# Substitutions in a minibinder against a NifU domain protein

The starting design is a 68-residue minibinder with three helices, all touching its target, the NIF system FeS cluster assembly NifU N-terminal domain-containing protein from Lactobacillaceae. All structures here are computer models, and effects on binding are predicted from them, not measured.

Target sequence: MGLSKLDNLYRQVILEHATHPHHHGSLDDSEKTIELRNPTCGDVLKVELIMANDKVQKVAFSGTGCTISQASASMMTDEIIGKSKEEIEEMVTIFSEMVMGQEIDDDLLGEAAILEGVAQFPARIKCATLAWKAAYQAVNLEN

Starting design: SLNLSDNEIREIVIAGIFTPIERIKAEGLSSPVARRFMGRIYRKMRGLSEKLQREVIQEIFDELRKGQ

A model of the two together, with the target as the first chain:
Amino acid sequence: MGLSKLDNLYRQVILEHATHPHHHGSLDDSEKTIELRNPTCGDVLKVELIMANDKVQKVAFSGTGCTISQASASMMTDEIIGKSKEEIEEMVTIFSEMVMGQEIDDDLLGEAAILEGVAQFPARIKCATLAWKAAYQAVNLEN
Amino acid sequence: SLNLSDNEIREIVIAGIFTPIERIKAEGLSSPVARRFMGRIYRKMRGLSEKLQREVIQEIFDELRKGQ
């Protein structure tokens, strides 16, 4: 295979996020908390947000799940810091379209665009989207 | 035995690499898919040695030439 170096680079990014997840834990005085479950694979993710000036100031995630759900959550938390509710809604829409196999402009997704191959694996689409759906619901909470 | 998640991760990665490559072959290097794919590659290569960066780029162009 002529792409073994690229394959290794992508795989290492995913594995690093899954094994050393960014923003993993909980927030003191969380303002917005959403927990979602994917009953098919048993993934459970909780996302916590603190907002300042209508943008995400702090985020944390916790829970259990497969390598894909953990890596996706870790990448999601990196990308949404500093973003407004409207930006996060757009990012979640674009990410969902990507993993459903749609053409997207991935400038907003940053590192998370590396997960586009999930579109070929329907059983993992919900794993990849779980954290993003939780973030979408969290920013839409009225607190 | 291998961790099931590790094997599945490799399959997902391969799909995410070869799907854009086949699109680039069909649509050309000026296409939006080519720009998006190469942008991701350059971002992932930041911090790597110049030698490894050249080798990754060479791998990509070698693959793009297959079946032309």

On binder helix 1, I12 sits among target I68, G117, V118 and F121, while V13 and I17 lie against the target's N-terminal helix. Helix 2 pairs basic side chains with acidic target residues, and E59 on helix 3 hydrogen-bonds near the target's N-terminus. Each design is made from the best so far, called the template, and compared with it.

1. What happens with E to D at position 8 and V to I at position 13? The design is a far poorer predicted binder. In the template, E8 forms a salt bridge with target R124, and V13 touches target D7, Y10 and R11. Shorter reach or added bulk could be responsible, but the design cannot be placed reliably on the target.

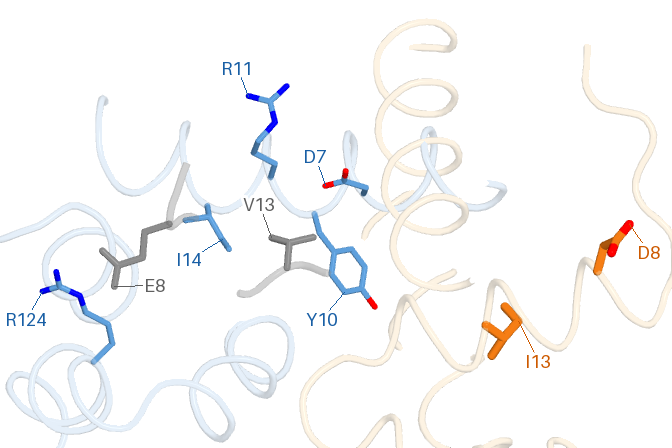
E to D at position 8 and V to I at position 13 are laid onto the template's pose, with old side chains gray, new ones orange and target residues, including Y10, R11 and R124, blue. Each close-up shows one of several predicted models, with close polar atoms joined by dashes; some don't hold up in repeat predictions, and the text doesn't count them.

2. How do I to W at position 17 and F to G at position 37 fare? They bring a large predicted loss. Binder I17 nestles among target L3, L6, D7 and Y10, and binder F37 grazes the same patch. No dependable pose emerges; tryptophan may crowd the site, or glycine may destabilize helix 2.

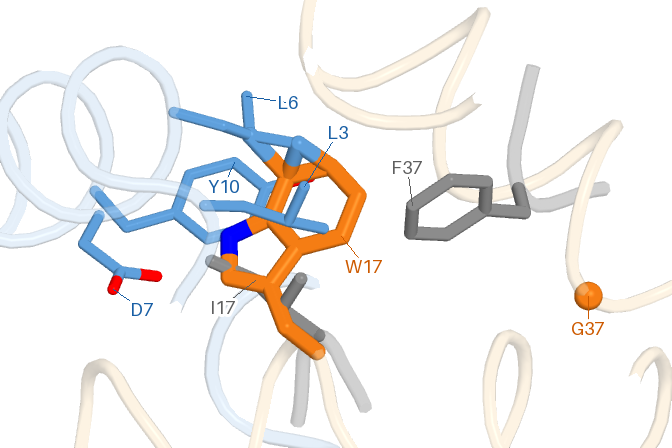
I to W at position 17 and F to G at position 37 appear with target L3, L6, D7 and Y10.

3. What does I to F at position 12 do? The modelled interaction gets weaker. Binder I12 occupies the hydrophobic patch around target I68, V118 and F121. Phenylalanine is also hydrophobic, so size or shape is the likely problem, though its placement is uncertain.

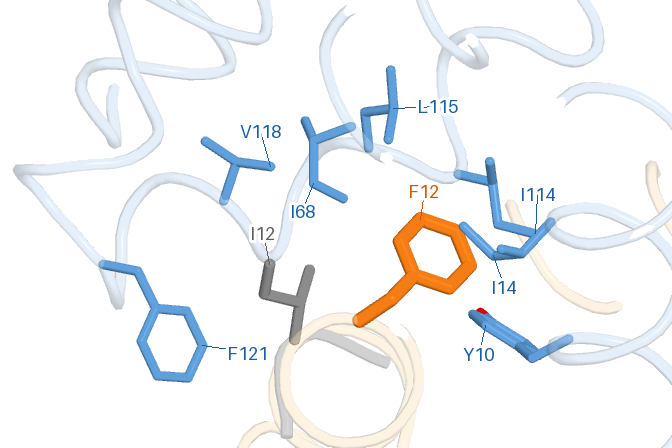
I to F at position 12 is shown among target residues including I68, V118 and F121.

4. What about E to Q at position 8? It is expected to hurt greatly. Glutamine has about the length of glutamate but lacks the charge that pairs with target R124. The model finds no trustworthy pose, which suggests that this salt bridge helps anchor the binder.

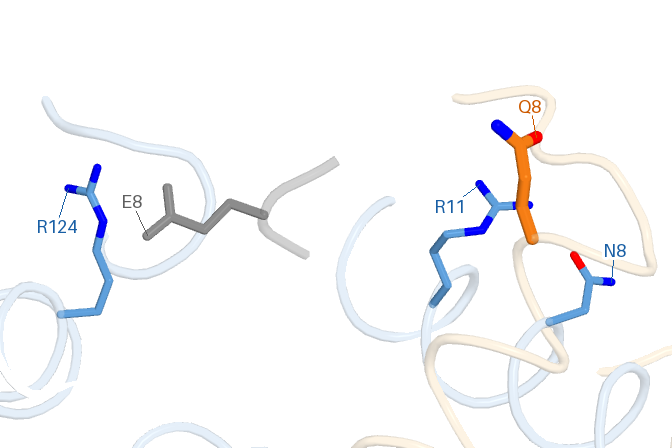
E to Q at position 8 is laid onto the template's pose beside target N8, R11 and R124.

5. What follows from I to L at position 21 and E to Y at position 59? The design comes out far behind in the prediction. Binder I21 only brushes target L3, whereas E59 hydrogen-bonds to the backbone of target S4, K5 and L6 and pairs with the charge of K5. A carboxylate suits the exposed amides at the start of a helix, so its removal is the likelier cause, although the new pose is unresolved.

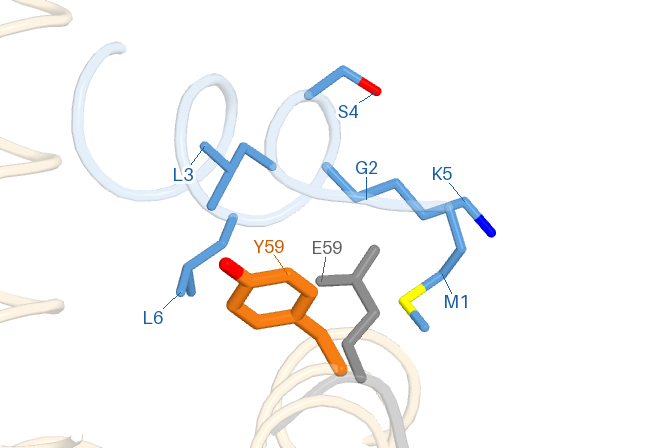
E to Y at position 59 is shown with target M1 through L6.

6. Does S to V at position 5 make a difference? Predicted binding is about the same. Serine in this binder loop has no steady partner, while valine touches target T67. Elsewhere, binder R36 loses its salt bridge to target E103, perhaps offsetting that contact. The template keeps serine.

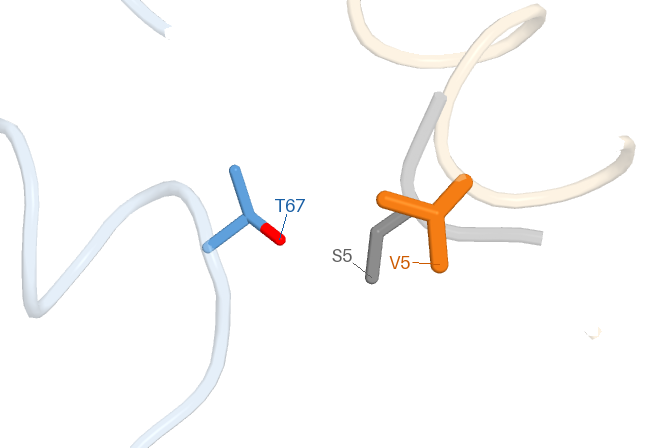
S to V at position 5 appears beside target T67.

7. What comes of I to R at position 9 and E to M at position 59? The modelled interaction gets much weaker. Binder I9 rests on target T67, and arginine puts a long, charged chain there. Methionine cannot reproduce the polar bonds of binder E59. With no reliable pose, neither substitution can be singled out.

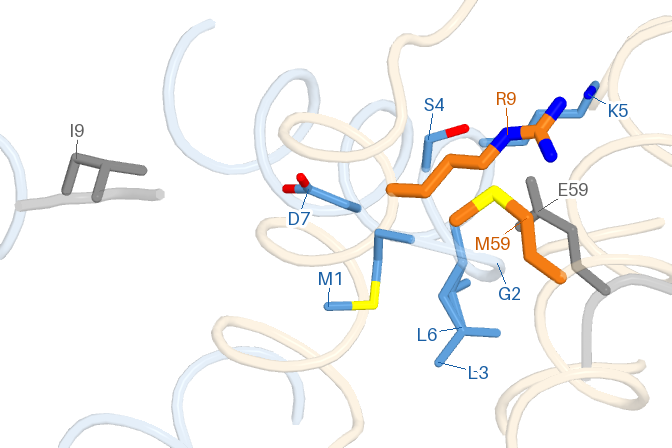
I to R at position 9 and E to M at position 59 are laid onto the template's pose, with target M1 through D7.

8. How does I to V at position 41 compare? The design is a better predicted binder and becomes the template. Isoleucine on helix 2 touches target L6 and Y10, while valine keeps only L6. Binder K44 gains packing against target E111, and binder I17 loses target L3. A smaller side chain may let the helix settle, but the contacts do not clearly explain the gain.

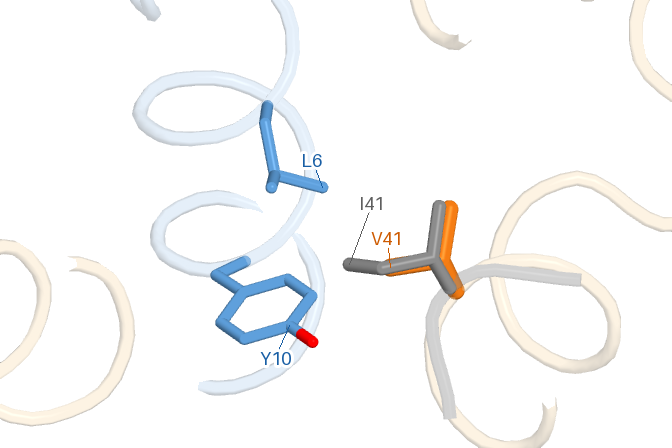
I to V at position 41 is shown with target L6 and Y10.

9. What is the effect of K to L at position 44? It gives a large predicted gain and is carried forward. Lysine on helix 2 forms a salt bridge with target E111 but lies among the largely hydrophobic target L9, Y10, V13 and I114. Leucine keeps L9, Y10 and I114, probably covering them without the cost of burying a charge. Binder R40 also gains a hydrogen bond to target Y10.

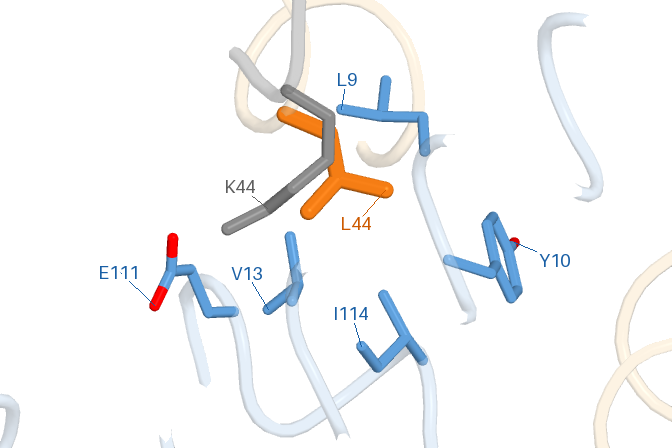
K to L at position 44 appears with target L9, Y10, V13, E111 and I114.

10. What do L to F at position 2 and R to H at position 43 change? The prediction hardly moves, and neither is kept. Both loop residues at position 2 merely skim target C66. Histidine gives up the salt bridge from binder R43 to target D107, suggesting that this pairing is dispensable.

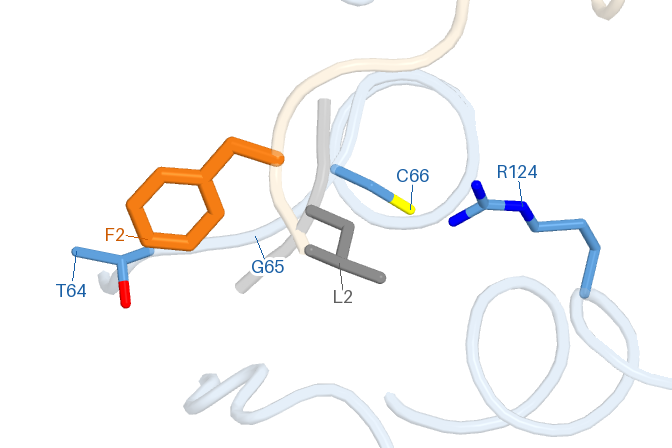
L to F at position 2 is shown near target T64, G65, C66 and R124.

11. How does E to A at position 11 turn out? It comes out level in the prediction, so the template stands. Both side chains touch target F121 from helix 1, so the glutamate's charge appears to add little here.

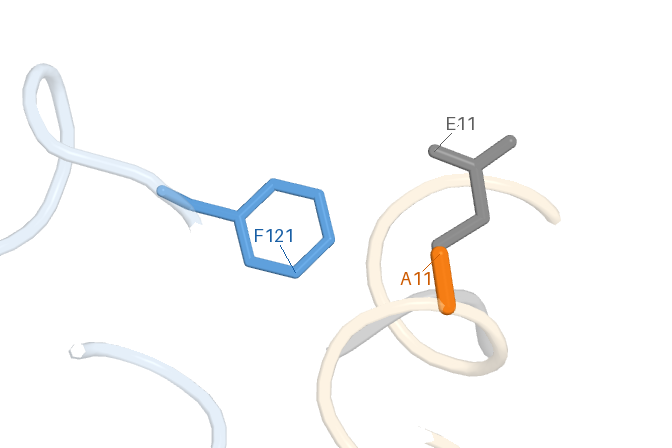
E to A at position 11 appears beside target F121.

12. What about N to L at position 3? Expected binding is essentially unchanged, and asparagine stays. It lightly touches target G65 and C66, and leucine makes equally faint contact with target C66 and T67, probably burying too little surface to matter.

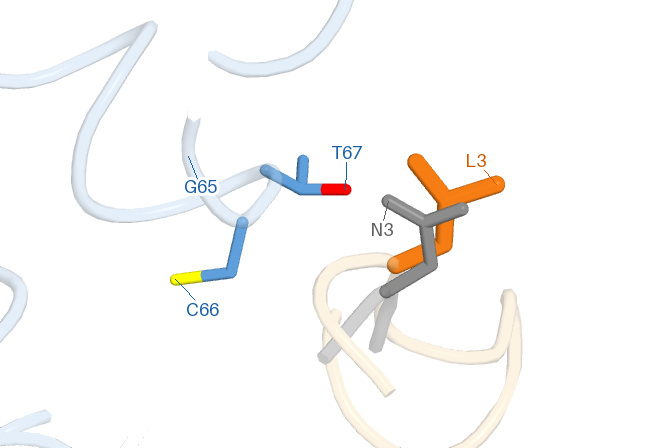
N to L at position 3 is shown with target G65, C66 and T67.

13. What does L to Q at position 4 do? There is no clear predicted gain or loss, and leucine stays. It lies against target C66, T67, I68 and R124. Glutamine keeps C66 and hydrogen-bonds to the backbone of target I68, which may compensate for the lost packing.

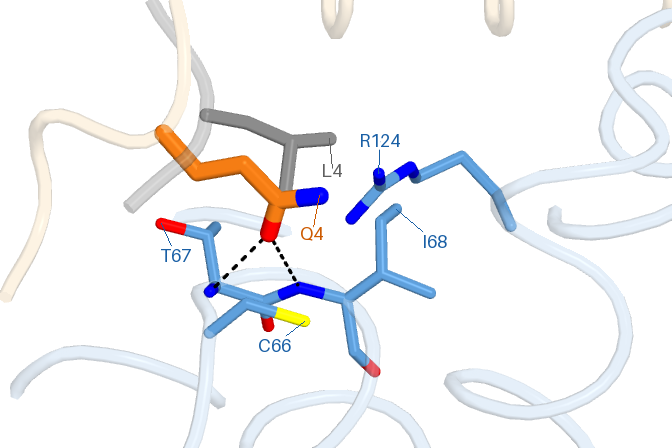
L to Q at position 4 appears with target C66, T67, I68 and R124.

14. How do A to N at position 15 and R to W at position 40 compare with the template? They make a much poorer predicted binder. Asparagine retains alanine's contacts with target G117 and Q120. Tryptophan still hydrogen-bonds to target Y10 but loses arginine's salt bridges to target D106 and E116. The lost charge is a plausible cause, though asparagine may contribute.

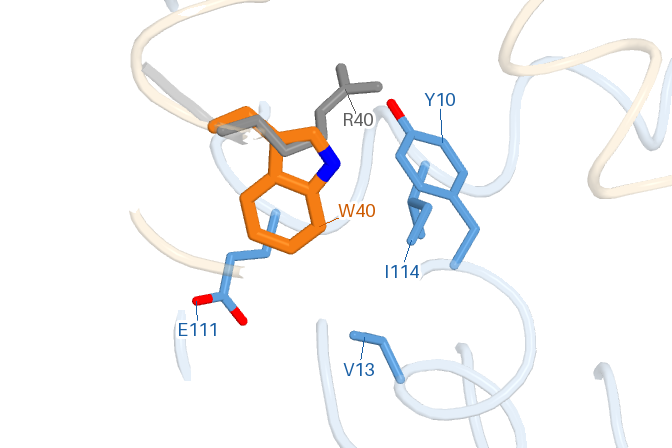
R to W at position 40 is shown with target Y10, V13, E111 and I114, the template laid onto the new pose.

15. What happens with E to R at position 55 and E to L at position 63? The pair is expected to hurt. On helix 3, arginine brings a positive charge close to target K5, and leucine loses the contact that glutamate makes with target L3. Binder E59 also loses a hydrogen bond to target S4. Repulsion and lost contact may both play a part.

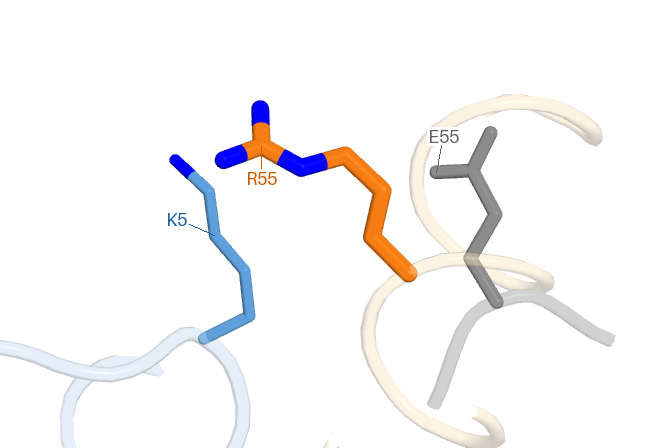
E to R at position 55 appears beside target K5.

16. What results from V to M at position 13 and R to K at position 40? The design falls behind in the prediction. Methionine keeps target Y10 but trades target D7 and R11 for I14. Lysine keeps the salt bridge to target E116 but loses the bonds to target D106 and Y10. Arginine's broader head may bridge these partners better, although neither substitution is tested alone.

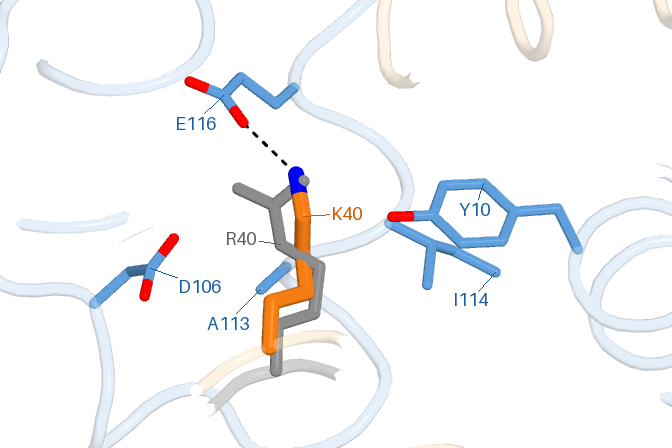
R to K at position 40 is shown with target Y10, D106, A113, I114 and E116.

17. How do I to L at position 9 and F to M at position 18 fare? The modelled interaction gets stronger, and both enter the template. On helix 1, position 9 moves from target T67 and I68 to target I14 and L15, while position 18 moves from target L3 to M1. The new shapes may fit these hydrophobic surfaces better, but the credit cannot be divided.

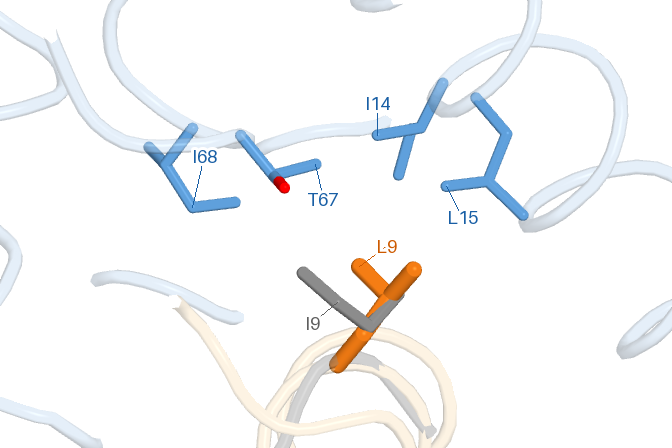
I to L at position 9 appears with target I14, L15, T67 and I68.

18. Does S to F at position 1 make a difference? Predicted binding holds steady, and serine stays. Its backbone hydrogen bond to target C41 gives way to phenylalanine resting on target G42, apparently an even trade at the binder's tip.

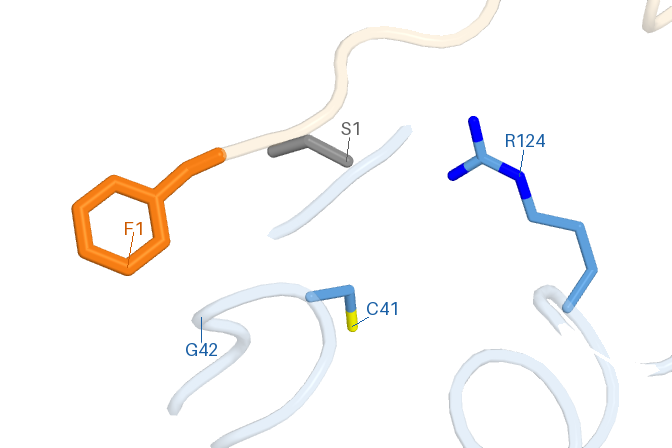
S to F at position 1 is shown with target C41, G42 and R124.

19. What comes of L to Y at position 9 and R to L at position 23? The result is a large predicted loss. Binder L9 touches target I14 and L15, and binder R23 forms a salt bridge with target E103. Neither replacement holds a steady contact, and the binder shifts. An oversized ring, the missing charge or both could be responsible.

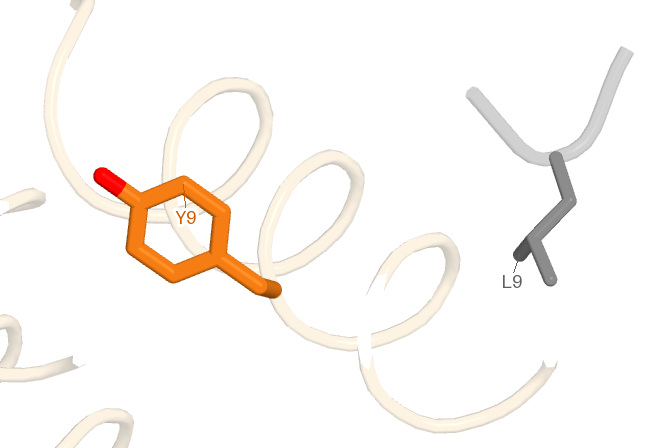
L to Y at position 9 is shown with the template laid onto the new pose.

The best overall is design 17, a far better predicted binder than the start, with a confidently modelled interface. It carries I to L at position 9, F to M at position 18, I to V at position 41 and K to L at position 44.

Final design: SLNLSDNELREIVIAGIMTPIERIKAEGLSSPVARRFMGRVYRLMRGLSEKLQREVIQEIFDELRKGQ

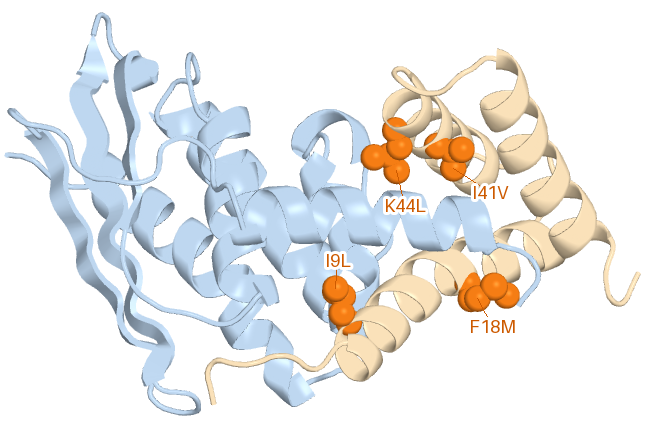
The final complex shows the target in pale blue and the binder in pale orange, with substituted side chains as orange spheres.

The predictions favor modestly sized aliphatic side chains against this target's hydrophobic surfaces. The clearest cases are leucine at binder position 44 against target L9, Y10 and I114, valine at 41 against target L6, and isoleucine over phenylalanine at 12. Leucine at 9 and methionine at 18 are favored as a pair.

Around that core, they favor complementary charges, especially glutamate at binder position 8 for target R124. Paired substitutions also point, less firmly, to glutamate at 59 for the start of the target's first helix, arginine at 40 for target Y10, D106 and E116, and arginine at 23 for target E103. Binder positions 1 to 5, 11 and 43 tolerate the substitutions tried. The predictions argue against removing the charged anchors and, again from paired substitutions, against large aromatic rings at 9 or 17 and a positive charge beside target K5.